The target is a C2 calcium/lipid-binding plant phosphoribosyltransferase family protein from Pentapetalae, possibly a single domain of it.

Target sequence: MPFLYVRIVKAKISNPDADSSFCAKLVIGTHSTKTKSQAANKECDQVFTFDKEGLNSASLEVSIRAEKKVSDKDATEEISAGTVSFDLQEVPKRVPLDSPLAPQWYSLEGEGSPGNHIMLSVWVPRPMRLFRRRGSLIPAG

Starting nanobody, numbered sequentially like the target: QVQLVESGGGLVQAGGSLRLSCAASGFTSSPGRMAWYRQAPGKEREWVAAIDMYTGSTKYADSVKGRFTISRDNAKNTVYLQMNSLKPEDTAVYYCYVRSFPAYWGQGTQVTVSA

Structure prediction before any mutation:
């Protein structure tokens, strides 16, 4: 059962030359995942889940990497666009499945961050005991 | 109803010091992470420093390390930015920022460092 949900909606990257795209790297301790490359300033709306087992950190770090074309070549260069981190103790908990948190804009910190923001939400869901306790089983389960 | 109130800005000569304050009110629970950002004329708003209000852990932008110190008073939900060895390039509007759900900005306080 997923312990933590992260919804990445879009990034605002203030590089005015940006035909750029971005990816987000999500890290909890030694576990990491990375979004697919997305166009900057457009909605991408990706949801990620993390299980509680095997986690060895009290924080989630979201790092934004801008991808920049190197002239007319096939090469791309990744540039830090900043980070945002959340203490897992602060993350909203017991969020109902039918009323997920609205995503919010967060300003980025660190190297490369000036002018950059990420729209995301992060939460711990309410346990699903009511559906399983009443005895109607999902056929595949 | 949430309010962030900055104070302590002003005019100072290079090499001087200033102390900024940001008082947070109207939150249902104490903010967990507070930060300072600044915006110089013609530039993007940039991160300066952050503090975890529970642990006291701090982080700083490379441009201010060793000169600026962020600190907290949890009883007042207030953070401070002690700015020493000020340079003209520190001239900016300084903003208080609370990274909560949702995030909030203060209105800003002007810092001007003359040569």
């Amino acid at each position: 059962m997923p312990f933590l949900y992260v919804r990445i909606v879009k990034a605002k990257i203030s590089n005015p030359d940006a035909d750029s795209s971005f990816c987000a790297k999500l890290v909890i301790g030694t576990h990491s995942t990375k979004t697919k490359s997305q166009a900057a300033n457009k909605e991408c709306d990706q949801v990620f889940t993390f299980d509680k087992e095997g986690l060895n950190s009290a924080s989630l770090e979201v790092s934004i990497r801008a991808e920049k074309k190197v002239s007319d070549k096939d090469a791309t260069e990744e540039i830090s666009a900043g980070t945002v981190s959340f203490d897992l103790q602060e993350v909203p908990k017991r969020v109902p499945l039918d009323s997920p948190l609205a995503p919010q804009w967060y300003s980025l910190e660190g190297e490369g961050s000036p002018g950059n923001h990420i729209m995301l939400s992060v939460w711990v869901p309410r346990p699903m005991r009511l559906f399983r306790r009443r005895g109607s089983l999902i056929p595949a389960g | 109803q949430v309010q962030l109130v900055e104070s302590g800005g002003g005019l100072v000569q290079a090499g001087g010091s200033l102390r900024l304050s940001c008082a947070a009110s109207g939150f249902t629970s104490s903010p967990g992470r507070m930060a300072w950002y600044r915006q110089a004329p013609g530039k993007e708003r940039e991160w300066v420093a952050a503090i975890d209000m529970y642990t006291g852990s701090t982080k700083y932008a490379d441009s201010v390390k060793g000169r600026f110190t962020i600190s907290r008073d949890n009883a007042k939900n207030t953070v401070y930015l002690q700015m020493n060895s000020l340079k003209p390039e520190d001239t900016a509007v300084y903003y208080c920022y609370v990274r909560s759900f949702p995030a909030y900005w203060g209105q800003g306080t002007q810092v001007t460092v003359s040569a």

All structures and binding outcomes here are computed predictions, with no experiment behind them.

## Trial 1

The mutations were A50->K + R99->L. In the binder's CDR2, A50 grazed target E109. In CDR3, R99 lay against target V84, F86 and Y106, hydrogen-bonded to the S85 backbone and formed a salt bridge with E109.

Predicted recognition of the target was far poorer than in the parent, the starting design. No reliable pose emerged. Leucine cannot hydrogen-bond to a strand's backbone, which may have mattered, though K50 could also have contributed.

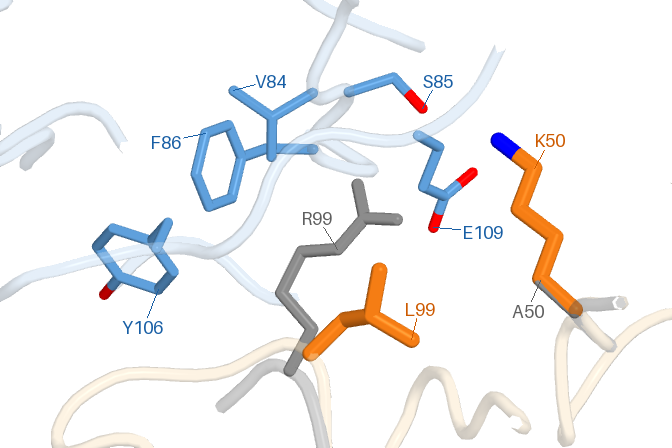
R99->L + A50->K overlaid on the parent's pose near target S85, F86, Y106 and E109, with old side chains gray, new ones orange and target residues blue. These views use one predicted model apiece and draw its polar contacts as dashes; the text follows the consensus of the predictions, so the two can differ.

## Trial 2

R99->I + A103->M changed two CDR3 residues that both rested against target Y106.

The modelled interface bound far worse, and the binder's placement became uncertain. Isoleucine again removed the hydrogen-bond donor at 99, and methionine may have been too long for alanine's space.

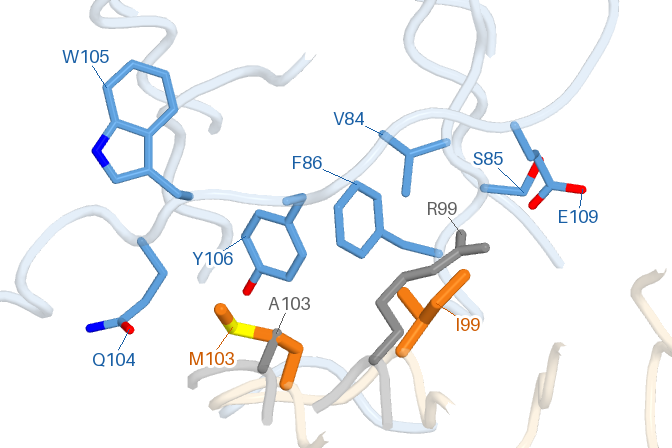
R99->I + A103->M near target S85, F86, Q104 and Y106.

## Trial 3

In Y54->R + P102->S, the CDR2 tyrosine had brushed target E90, and the CDR3 proline had sat against target Q104.

Checked in silico, this looked like a large downgrade, with no dependable pose. Losing proline's rigid ring may have loosened CDR3, but the mutations were not separated.

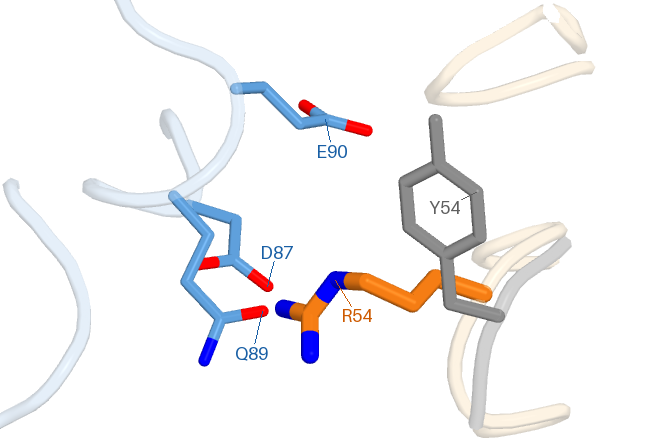
Y54->R overlaid on the parent's pose near target D87, Q89 and E90.

## Trial 4

D52->N + Y97->H paired a CDR2 residue lacking steady target contact with a CDR3 tyrosine that hydrogen-bonded to the target's S107 backbone.

The variant was predicted to bind much less strongly and could not be placed reliably. Histidine is shorter than tyrosine and may not have reached that backbone.

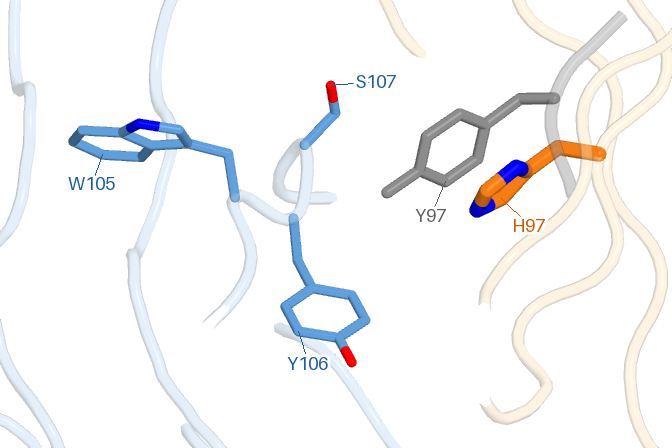
Y97->H beside target W105, Y106 and S107.

## Trial 5

R33->P + F101->D replaced a CDR1 arginine salt-bridged to target E109 and a CDR3 phenylalanine nestled among target F86, E90, V91 and P92.

Computed recognition fell far below the parent's, leaving no trustworthy pose. Either mutation could explain this: proline removed a charge pair, and aspartate brought a charge to a mostly hydrophobic patch.

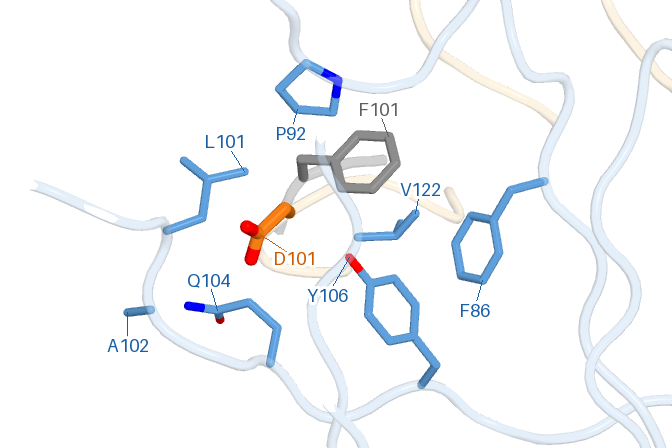
F101->D overlaid on the parent's pose near target F86, P92, Y106 and V122.

## Trial 6

Y97->I + R99->W altered the binder side chains that hydrogen-bonded to the backbones of target S107 and S85, respectively.

The interface was predicted to bind far worse, and its geometry was unresolved. Isoleucine has no hydroxyl, and rigid tryptophan probably could not follow arginine's path to the strand.

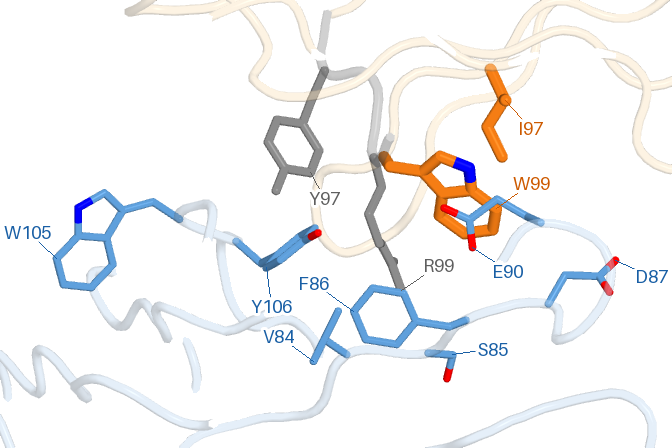
R99->W + Y97->I near target V84, S85, F86 and Y106.

## Trial 7

D52->E + F101->Y lengthened the binder acid that had no steady partner and added a hydroxyl to the ring beside target F86, V91 and P92.

In silico, this was a large downgrade without a credible pose. The hydrophobic patch may have had no room or partner for a hydroxyl, though E52's share was unknown.

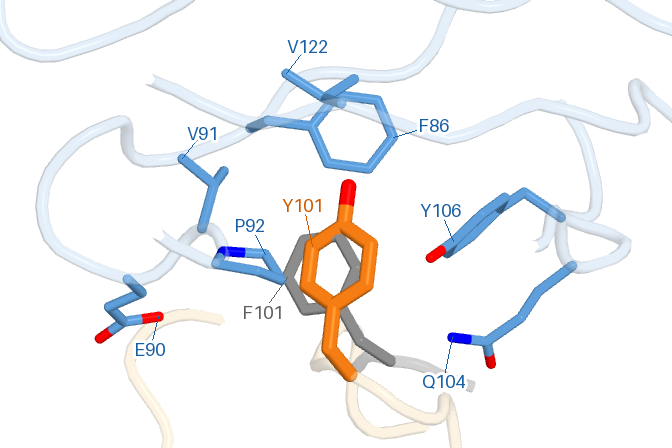
F101->Y among target F86, E90, V91, P92 and V122.

## Trial 8

Y97->I + F101->L changed the binder's hydrogen-bond donor to target S107 and its ring against target F86.

Binding was expected to be much weaker, and no pose was convincing. Leucine kept the hydrophobicity but perhaps filled the patch less well, while the lost Y97 hydroxyl could equally have been responsible.

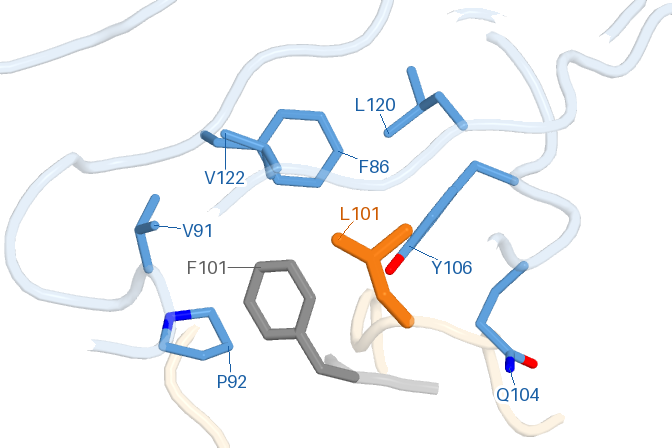
F101->L overlaid on the parent's pose near target F86, V91, P92 and V122.

## Trial 9

In G32->S + D52->E, the CDR1 glycine had only skimmed target E90, and the aspartate had no lasting contact.

Predicted recognition improved, and this variant became the parent. Binder S32 hydrogen-bonded to E90, on a target helix, while E52 still had no steady partner. The new bond was the likelier source of the gain. Tolerance of E52 here also pointed to F101->Y as the problem in trial 7.

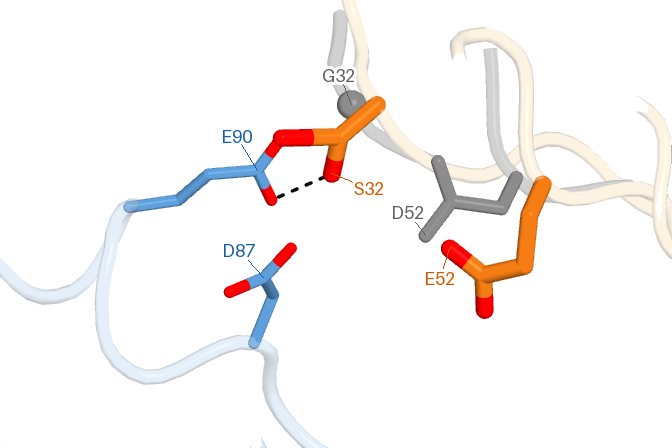
G32->S + D52->E near target D87 and E90.

## Trial 10

Y97->Q + R99->Y replaced the binder tyrosine lying along target S107 and the arginine reaching target S85 and E109.

The computed interface bound far worse than the new parent's and had no well-defined pose. Both replacements can donate hydrogen bonds, so reach and shape probably mattered as well as polarity.

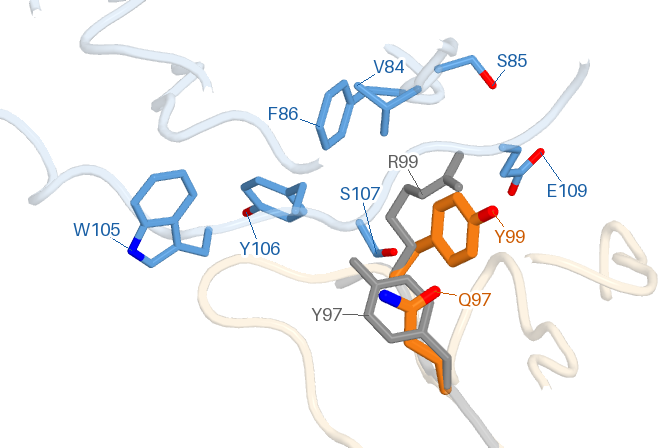
R99->Y + Y97->Q overlaid on the parent's pose near target S85, Y106, S107 and E109.

## Trial 11

A50->E + R99->K changed the binder alanine at the fringe of target E109 and the arginine paired with that same acid.

The prediction was a large downgrade, with no reliable placement. Keeping a positive charge at 99 was not enough. Lysine may have reproduced the S85 backbone bond poorly, or E50 may have repelled E109.

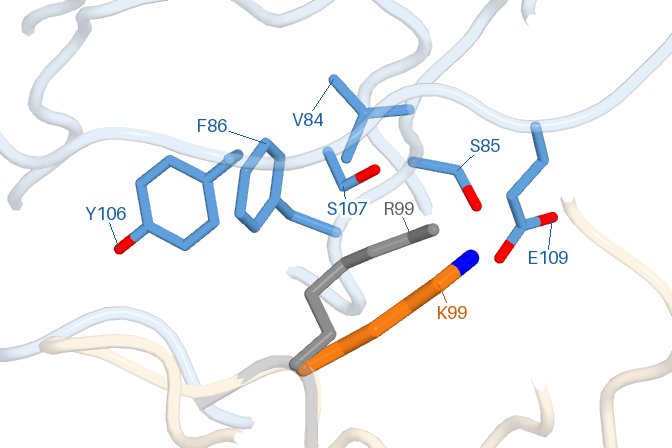
R99->K overlaid on the parent's pose near target S85, F86, Y106 and E109.

## Trial 12

In S30->R + Y54->R, the CDR1 serine had no steady contact, and the tyrosine lightly touched target D87 and E90.

The variant was predicted to bind more strongly and became the parent. Binder R30 formed a salt bridge with E90, while R54 formed one with D87 and leaned on target Q89. Complementing this acidic patch apparently outweighed two costs: binder E52 now sat near the like-charged D87, and binder S100 lost its backbone hydrogen bond to target Y106. The result also cast suspicion on P102->S in trial 3.

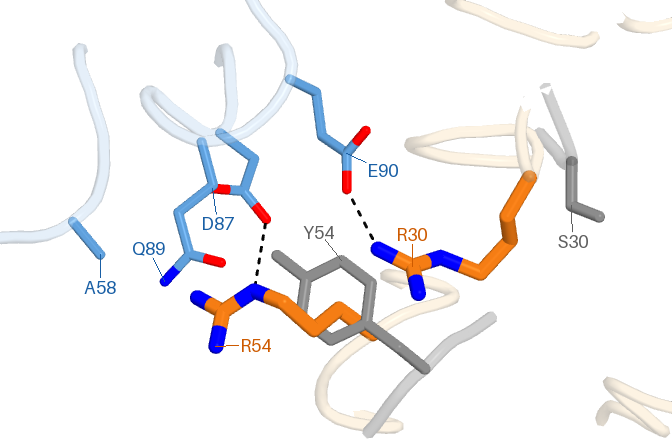
Y54->R + S30->R near target D87, Q89 and E90.

## Trial 13

R30->P + R54->K replaced the binder arginines paired with target E90 and D87.

Modelled recognition was poorer, so the arginines stayed. Both salt bridges vanished, with P30 just grazing E90 and K54 just grazing target Q89. Binder Y37 also lost a hydrogen bond to target S107. Added contacts from binder R99 to target S85, and the restored S100 bond, apparently did not compensate. Lysine's shorter reach may explain why it missed D87.

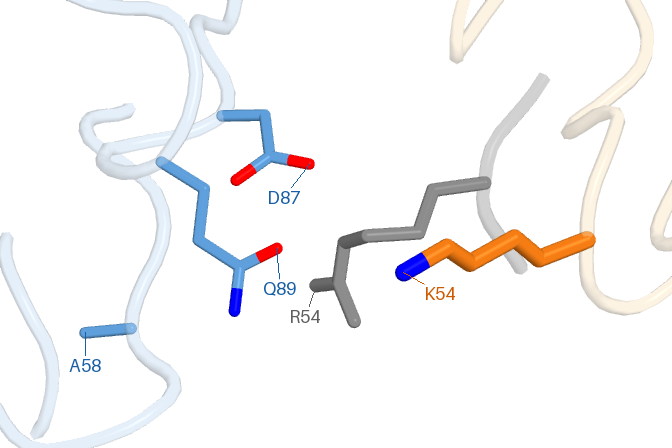
R54->K near target A58, D87 and Q89.

## Trial 14

The mutations were R99->Q + A103->P. In this parent, binder R99 still bonded to the target's S85 backbone and contacted F86 and Y106, but no longer paired with E109. Binder A103 touched Y106.

The interface was predicted to bind better, and both mutations were carried forward. Q99 kept those arginine contacts, suggesting that a slender hydrogen-bond donor sufficed without a charge. P103 contacted target Q104 as well as Y106, and binder S100 regained its backbone bond to Y106. Proline may have stiffened CDR3 favorably, although neither mutation was tested alone.

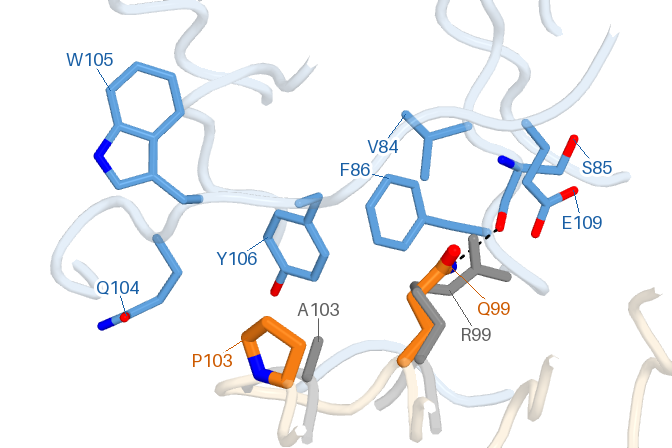
R99->Q + A103->P near target S85, F86, Q104 and Y106.

## Trial 15

A50->F + P103->A changed the binder alanine bordering target E109 and the proline against target Q104 and Y106.

Checked computationally, it looked like a downgrade and was not kept. F50 pressed against E109, A103 lost the Q104 contact, and a salt bridge from binder K59 to target E61 disappeared. Binder E52 was no longer close to target D87, but that relief apparently fell short. Either the missing proline or a bulky ring beside an acid could have caused the decline.

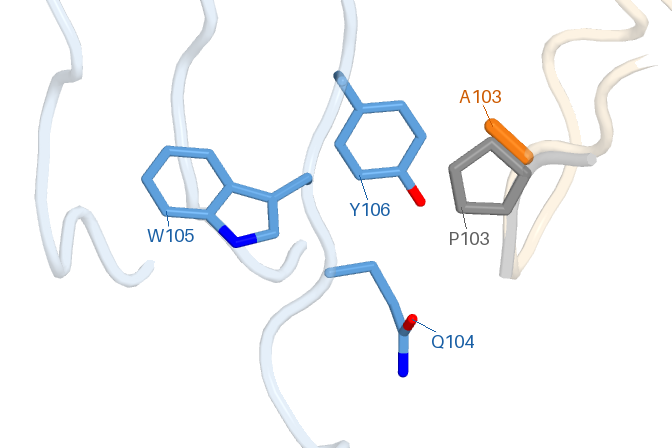
P103->A beside target Q104, W105 and Y106.

## What this target wants

The best design came from trial 14 and carried S30->R + G32->S + D52->E + Y54->R + R99->Q + A103->P. Its interface was confidently modelled, and it was predicted to bind far better than the start.

Final sequence: QVQLVESGGGLVQAGGSLRLSCAASGFTSRPSRMAWYRQAPGKEREWVAAIEMRTGSTKYADSVKGRFTISRDNAKNTVYLQMNSLKPEDTAVYYCYVQSFPPYWGQGTQVTVSA

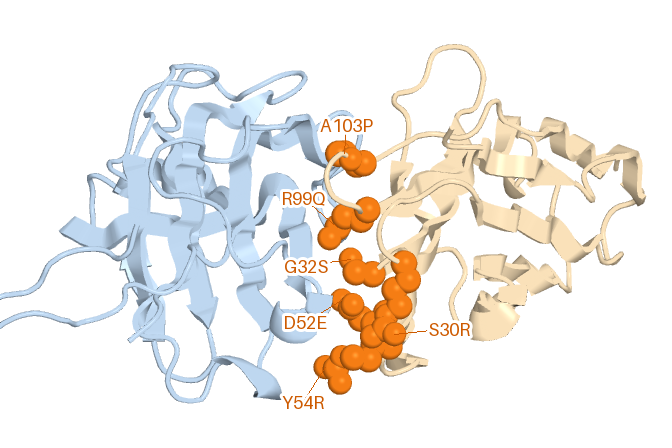
The final complex, with the target pale blue, the binder pale orange and side chains that differ from the start as orange spheres.

The predictions favored a CDR3 fitted closely to two target strands. Binder Y97 and Q99 hydrogen-bonded to the backbones of target S107 and S85, F101 filled the hydrophobic patch of F86, V91, P92 and V122, and P102 and P103 lay against Q104.

Around this core, they favored partners for the target's acids: binder R30 and a small polar S32 at E90, R54 at D87, R33 at E109 and K59 at E61. Binder framework residues Y37, E44 to W47 and W105 covered target S107 to G110, P114 and G115, but were never varied.

The predictions argued against replacing binder Y97, F101 or P102, against hydrophobic or aromatic residues at 99, and against large or charged ones at 50. Every trial combined two mutations, so these position-level preferences remain inferences.